Student: The target is a beta/gamma crystallin 'Greek key' domain-containing protein: MTSTGMNMMSKHRGSYRMRIYERENFGGQVSELMDDCDNIMDRFRMSNCMSCNVMEGHWLMYEQPQYRGRMMYVRPGEYRNFMHMGSSSMRFMSMRRITDSCY

The starting binder is a nanobody, numbered sequentially along its chain: QVQLQESGGGLVQAGGSLRLSCAASGYISSIIETAWYRQAPGKEREFVAAINSGGSTKYADSVKGRFTISRDNAKNTVYLQMNSLKPEDTAVYYCAAISVVGGDVEIYWGQGTQVTVSS

Folding the sequences together gives this model.
Amino acid sequence: MTSTGMNMMSKHRGSYRMRIYERENFGGQVSELMDDCDNIMDRFRMSNCMSCNVMEGHWLMYEQPQYRGRMMYVRPGEYRNFMHMGSSSMRFMSMRRITDSCY
Amino acid sequence: QVQLQESGGGLVQAGGSLRLSCAASGYISSIIETAWYRQAPGKEREFVAAINSGGSTKYADSVKGRFTISRDNAKNTVYLQMNSLKPEDTAVYYCAAISVVGGDVEIYWGQGTQVTVSS
């Protein structure tokens, strides 16, 4: 079995980092995460996340604290807003890592 | 490419137990995480528990110590053992799977199974 030379999936080995921003286009208060956050207001006194820069890892973002509400998947890259398929931009209050997996 | 089917829901009295099943079929080798969510009437869908391909688990605070997520790889089935059930656990429970193929990520959802906890 060829383990890594023929791997069709990206591998991620437990490094997670993103910056979250209060307003669109990386505006307002900024905070940095390396772990799950169940409420950015509690942890950072940040009312919501309207943009982010994902440096490492894959994440699930949730509209409400405690991983409630609508969910969006994000991976490394810049998200100046969370507009998806022409709909209104989402804003997030909690996020968790997709850990311990090959992607 | 991945199909999920929940089962095991039903009516149970407070303090009781249920075990939900989420059977996966299709291209299941691509699944990196399976999770349970629930949605009560008039409320937003919320995370309950997850198990990743490496076996690590995560739980919502509201269910820690009462619910256990597990996987049977021979049956391609993820279970949610729900103990000490409360009326506030009443909801439709959904399983969701995160699939990765060639760098592309897809999230698949089951149709849901109703859990009703009577006082």

Where do they meet?

Tutor: The binder's framework residues Y37, F47 and W109 cover target Y62, Y67, M71 and R96, and its E33 forms a salt bridge with that arginine. CDR1 and CDR2 meet the target's tail, I98 to Y103, while CDR3 reaches target L60 and Y73. All structures and binding outcomes here are computed, not measured.

Student: Binder K58 in CDR2 forms a salt bridge with target D36 and lies against Y67 and R96. In CDR3, the G103 backbone hydrogen-bonds to target R75. Does K58Y/G103R make the binder less effective?

Tutor: Yes, it is predicted to be less effective. No reliable pose emerges, and the two substitutions' effects can't be separated.

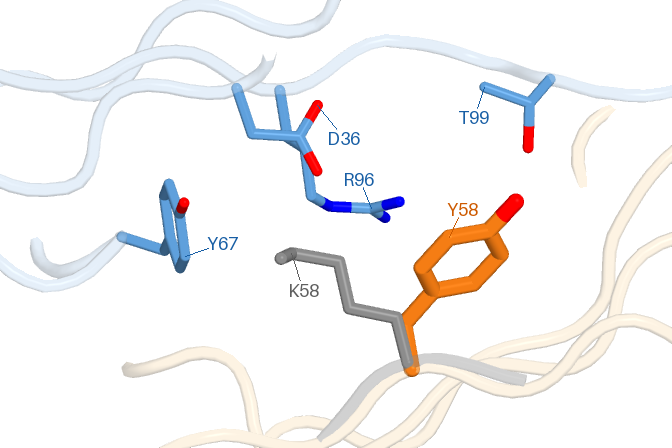
K58Y laid onto the earlier pose, with the old side chain gray, the new orange, and target D36, Y67 and R96 blue. Throughout, dashed lines are the polar contacts of just the one model drawn; some don't hold up in repeat predictions, and the text doesn't count them.

Student: Binder G102 in CDR3 shares a backbone hydrogen bond with target M8. Tell me whether G102L affects binding.

Tutor: It seems to: predicted binding improves, and this variant becomes the running best. The leucine has no lasting target contact, so the contacts don't explain the gain.

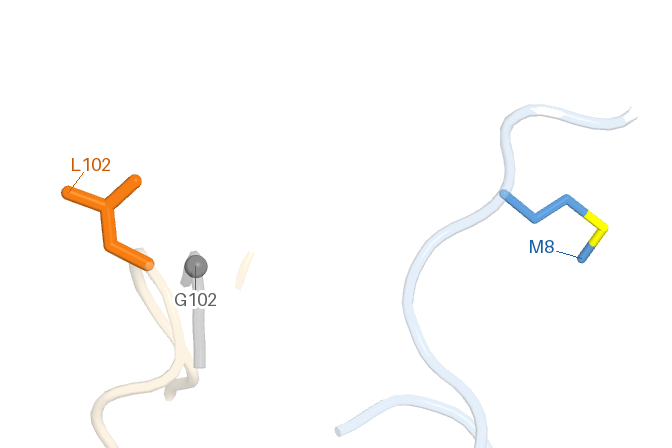
G102L with target M8.

Student: Does K58H, replacing the lysine paired with target D36, strengthen binding?

Tutor: No, modelled binding gets far weaker, with no dependable pose. Histidine is shorter and mostly uncharged, so it probably can't keep the salt bridge.

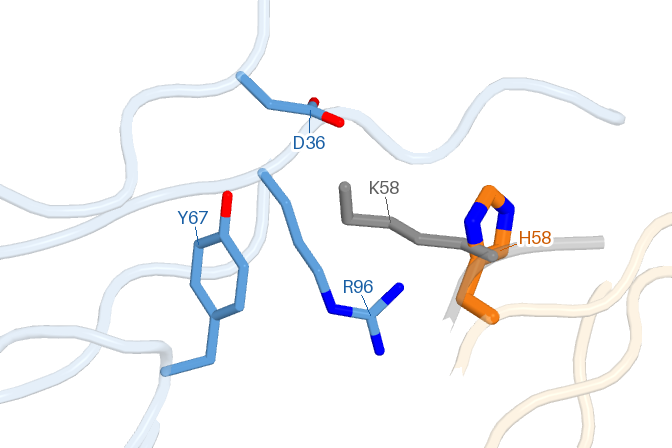
K58H with target D36, Y67 and R96.

Student: In the running best, I32 in CDR1 rests against target D100. How does I32V affect the thermodynamic favourability of binding?

Tutor: It is predicted to be about the same, so isoleucine stays. Valine touches target D100 and Y103, suggesting that the smaller branched side chain does a similar job.

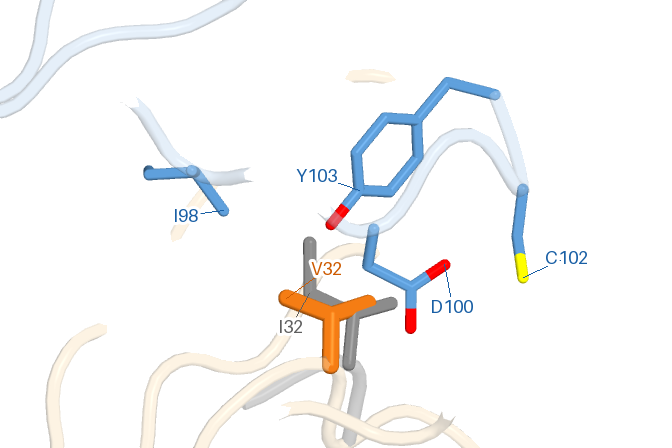
I32V with target D100 and Y103.

Student: Binder S53 in CDR2 hydrogen-bonds to target D100 through both backbone and side chain. Does S53Y render the binder less effective?

Tutor: Yes, far less effective in the prediction, and its placement is uncertain. A large ring probably can't fit where serine's hydroxyl meets the aspartate.

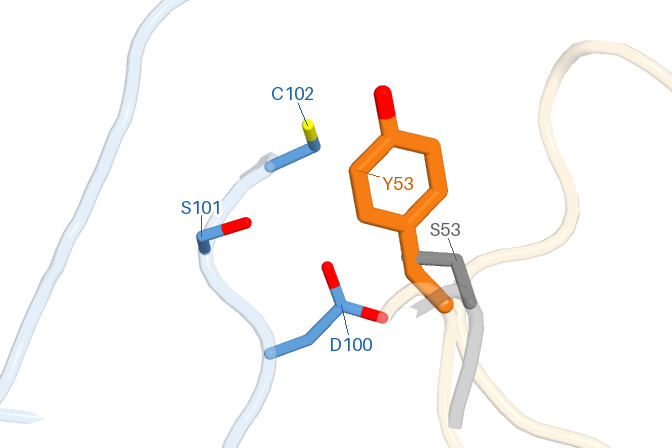
S53Y laid onto the earlier pose, with target D100, S101 and C102.

Student: Tell me whether K58Y alone, replacing the lysine against target D36, Y67 and R96, affects binding.

Tutor: It seems to: computed binding weakens sharply, and no pose is convincing. Tyrosine gives up the positive charge and may be too rigid for this spot.

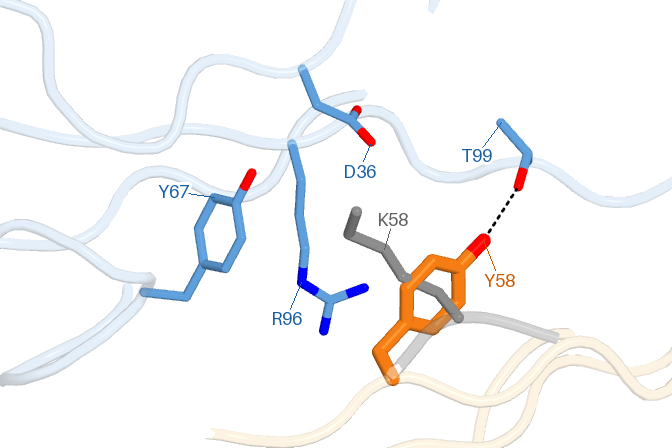
K58Y with target D36, Y67 and R96.

Student: Binder V105 in CDR3 sits against target Y73. Does V105Q strengthen binding?

Tutor: No, binding is expected to get much weaker. There is no trustworthy pose, but a longer, polar side chain plausibly suits that aromatic ring less than compact valine does.

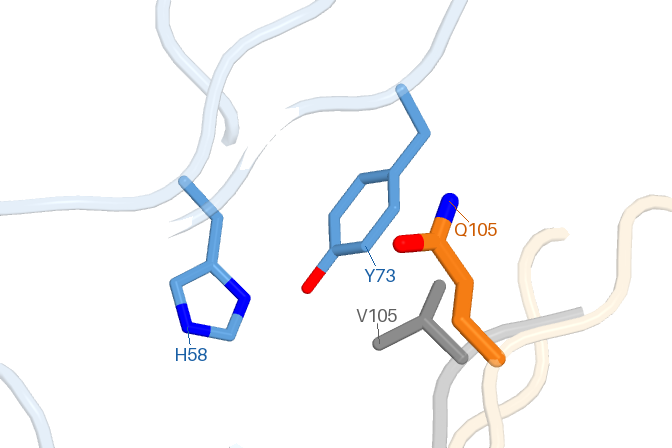
V105Q laid onto the earlier pose, with target H58 and Y73.

Student: How is the favourability of binding affected by K58I, at the lysine that pairs with target D36?

Tutor: It drops steeply in the prediction, leaving the pose unresolved. Isoleucine offers the aspartate no polar partner, so hydrophobic contact alone seems insufficient.

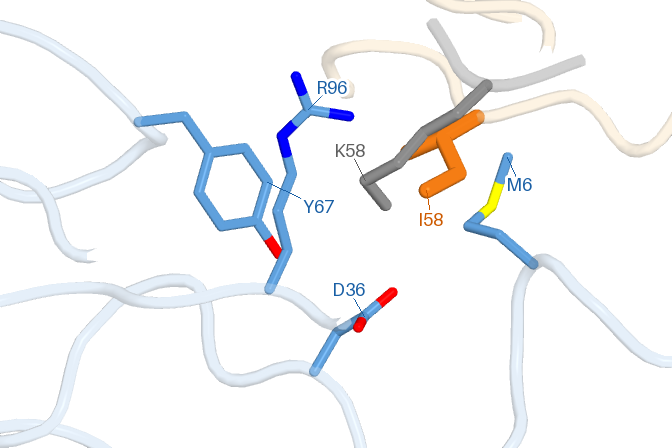
K58I with target D36, Y67 and R96.

Student: Binder N52 in CDR2 hydrogen-bonds to the target's T99 backbone and touches D100, while binder K58 still pairs with target D36. Does N52S/K58N make the binder less effective?

Tutor: No, it is predicted to be more effective, and both substitutions join G102L in the running best. S52 hydrogen-bonds to the backbones of target T99 and D100, and N58 to target D36. Nearby, binder I32 gains contact with target Y73, while binder S53 loses a hydrogen bond to target D100. The smaller serine may let the target's tail settle differently, though this variant can't credit either substitution alone.

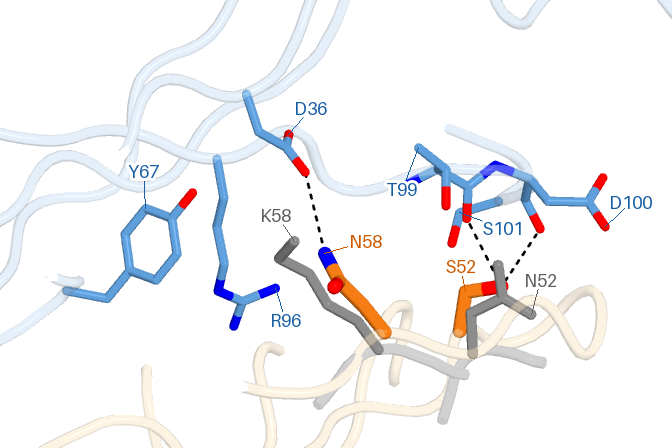
N52S/K58N with target D36, R96, T99 and D100.

Student: Binder S53 now only grazes target D100 to C102, and binder N58 bonds to target D36. Tell me whether S53V/N58E affects binding.

Tutor: It seems to: modelled binding weakens greatly, without a credible pose. Glutamate may be repelled by target D36, although the valine could also contribute.

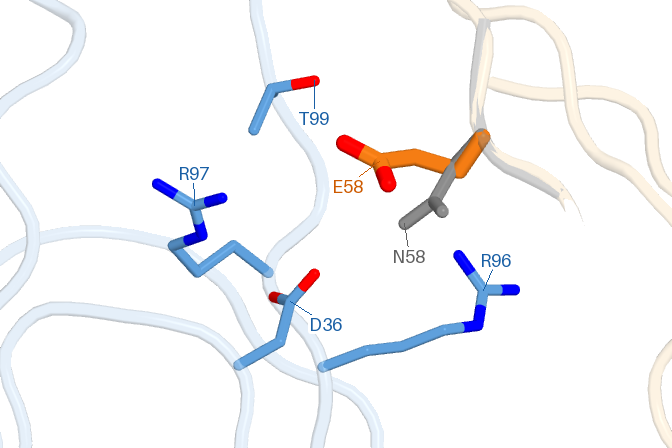
N58E laid onto the earlier pose, with target D36 and R96.

Student: Does N58Q, lengthening the amide that bonds to target D36, strengthen binding?

Tutor: Yes, it strengthens predicted binding and is carried forward. Q58 hydrogen-bonds to both target D36 and R96. The extra methylene probably provides the reach, and the gain comes despite binder E46 losing its salt bridge with target R68.

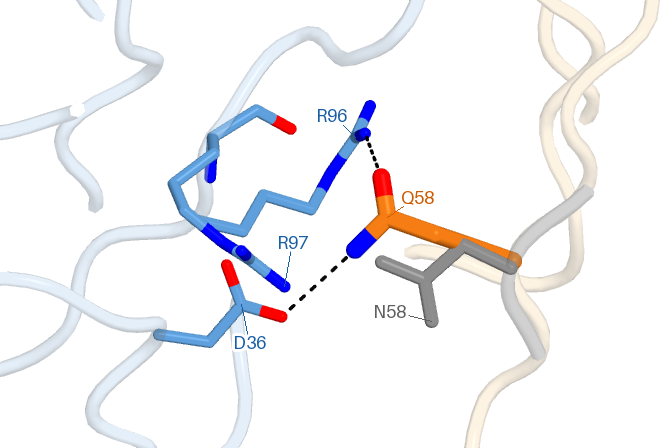
N58Q with target D36 and R96.

Student: Binder S52 holds the target backbone at T99 and D100. How does going back with S52N affect favourability?

Tutor: Computed favourability falls a long way, and the pose becomes unclear. This isolates position 52: in the running best, a small hydroxyl apparently fits that backbone much better than an amide.

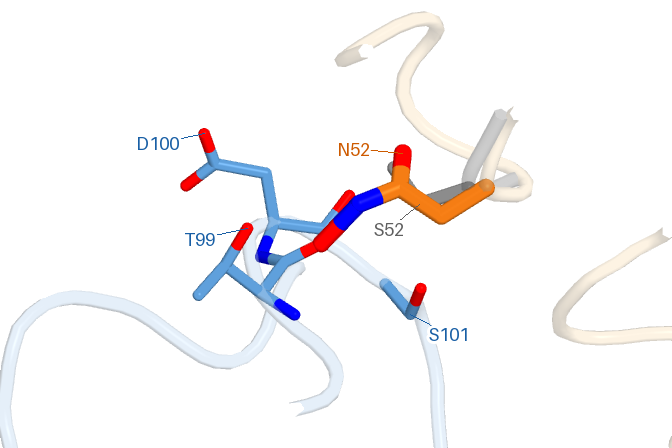
S52N with target T99, D100 and S101.

Student: Binder Q58 bridges target D36 and R96, and the binder's own I98, in CDR3, touches target L60 and Y73. Does Q58K/I98L render it less effective?

Tutor: Yes, less effective by prediction. Lysine regains the salt bridge with target D36, while leucine touches target Y73 and I98 but leaves L60. Losing either the glutamine's hydrogen bonds or the isoleucine's fit could be responsible.

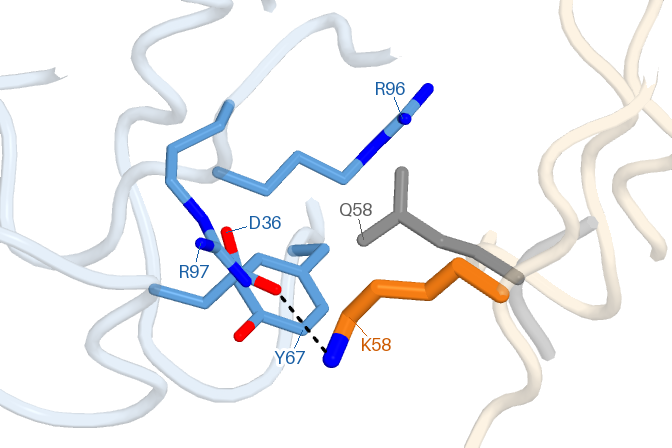
Q58K with target D36, Y67 and R96.

Student: Binder G54 in CDR2 makes a backbone-to-backbone hydrogen bond with target D100. Tell me whether G54S affects binding.

Tutor: It seems to: predicted binding weakens. Serine still bonds to that backbone, but binder S56 gains a hydrogen bond to target D100 and loses its packing against T99. The added side chain may nudge the loop out of place.

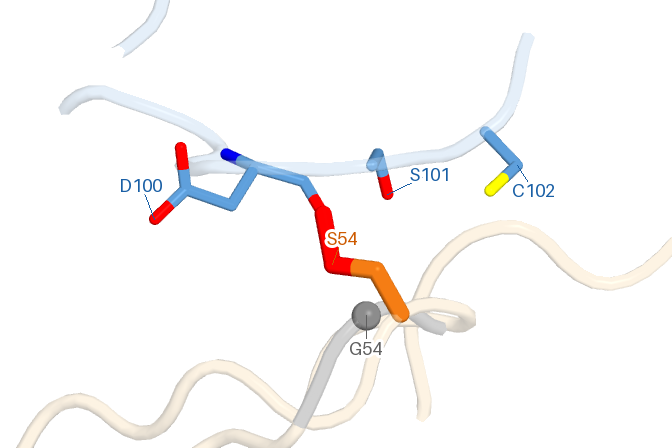
G54S with target D100, S101 and C102.

Student: With binder S52 on the target's T99 and D100 backbone, and binder I98 on target L60 and Y73, does S52N/I98L strengthen binding?

Tutor: No, expected binding gets far weaker, with no settled pose. S52N alone does similar harm, so this says little about leucine.

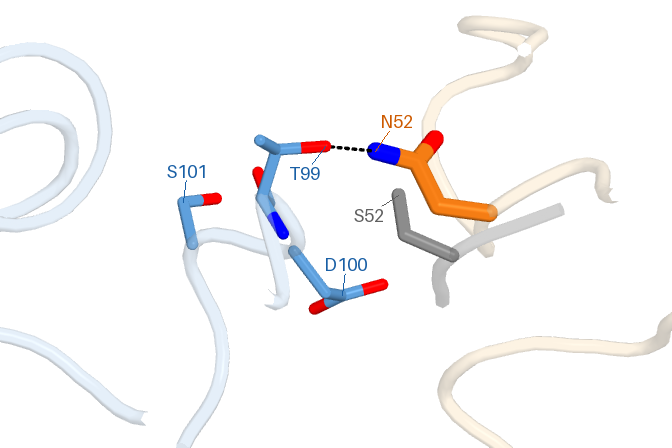
S52N, from S52N/I98L, with target T99 and D100.

Student: Binder V100 in CDR3 only brushes target Y73 and R75. How is favourability affected by S52N/V100M, which also replaces the serine bonded to the target's tail?

Tutor: It goes down heavily in the prediction. M100 reaches target H58 and Y103, and N52 bonds to target T99 but not to the D100 backbone. Binder S56 also loses its hydrogen bond to target T99. The methionine's new contacts apparently can't offset the asparagine.

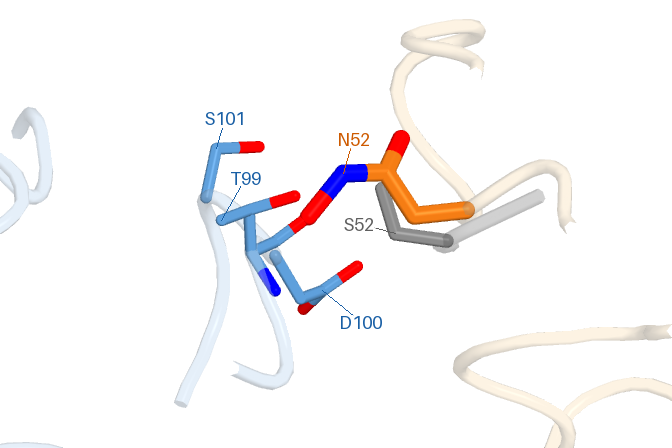
S52N, from S52N/V100M, with target T99 and D100.

Student: Binder D104 in CDR3 has only glancing contact with target R75. Does D104W make the binder less effective?

Tutor: Yes, it is modelled as less effective. Tryptophan hardly reaches the arginine either, and binder E46 regains its salt bridge with target R68, so the contacts offer no clear explanation. Losing a negative charge near target R75 may matter.

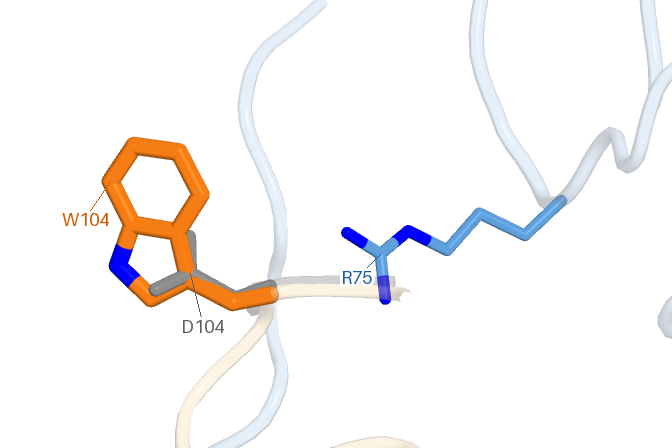
D104W with target R75.

Student: Binder S56 in CDR2 hydrogen-bonds to target T99 and lies against D100, while binder Q58 bonds to target D36 and R96. Tell me whether S56Y/Q58W affects binding.

Tutor: It seems to: computed binding weakens severely, and the binder can't be placed with confidence. Two bulky rings probably crowd these polar contacts, though their shares are unknown.

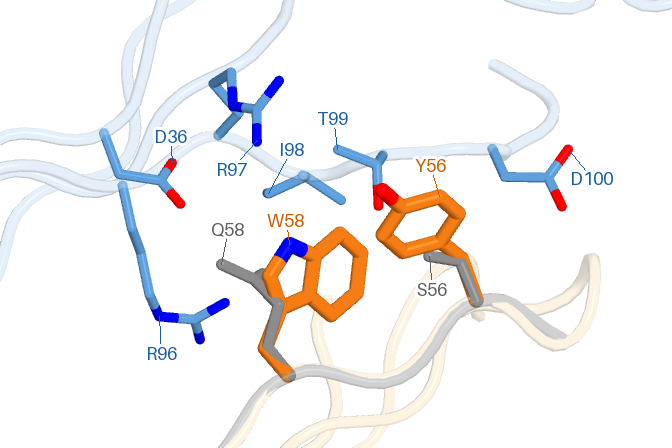
S56Y/Q58W laid onto the earlier pose, with target D36, R96, T99 and D100.

Student: Does V105L, at the binder valine resting on target Y73, strengthen binding?

Tutor: No, predicted binding gets far weaker. Leucine keeps target Y73 and adds H58, but binder I32 loses target Y73 and binder S56 loses target T99. Since glutamine also fares badly here, valine's compact shape may matter more than hydrophobicity alone.

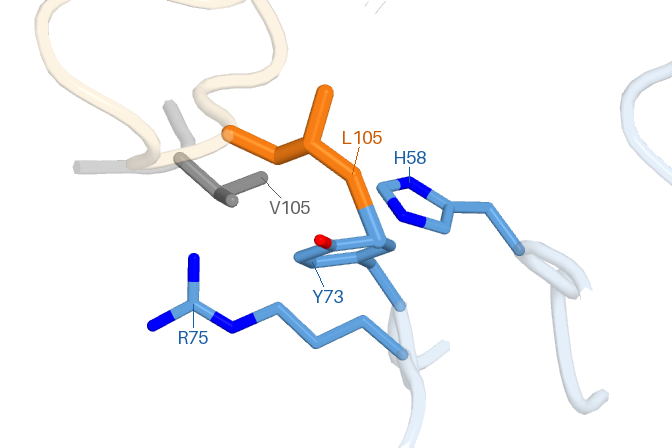
V105L with target H58, Y73 and R75.

Student: Which variant ranks highest overall?

Tutor: The one carrying N52S/K58Q/G102L relative to the start: QVQLQESGGGLVQAGGSLRLSCAASGYISSIIETAWYRQAPGKEREFVAAISSGGSTQYADSVKGRFTISRDNAKNTVYLQMNSLKPEDTAVYYCAAISVVLGDVEIYWGQGTQVTVSS

It is predicted to bind far better than the starting design, with moderate confidence in the modelled interface.

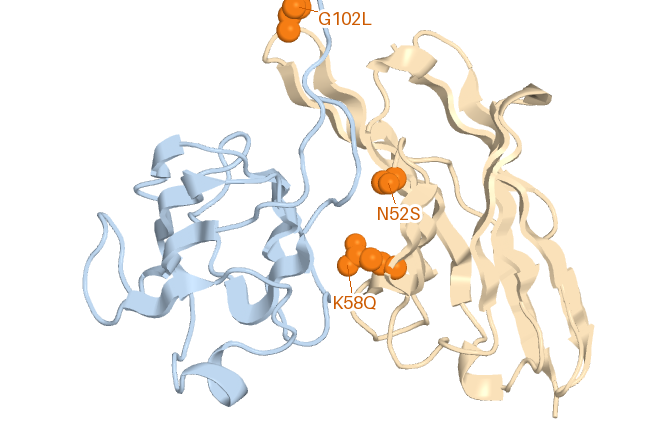
The whole final complex, with the target pale blue, the binder pale orange, and the side chains changed by N52S/K58Q/G102L as orange spheres.

Student: What does this target want from a binder?

Tutor: The predictions favour small CDR2 residues along target T99 and D100: serine at 52 and glycine at 54, with serines retained at 53 and 56. At binder position 58 they favour glutamine, a flexible polar side chain that reaches both target D36 and R96.

In CDR3 they favour compact V105 against target Y73, aspartate over tryptophan at 104, and, for unclear reasons, leucine over glycine at 102. Binder I98 stays against target L60 and Y73, and binder position 32 accepts isoleucine or valine. The binder's aromatic Y37, F47 and W109 and its E33 salt bridge persist in the final interface, though no variant tests them.

The predictions disfavour rings or a purely hydrophobic side chain at 58, tyrosine at 53, a return to asparagine at 52, and longer side chains at 105, even one that touches more of the target.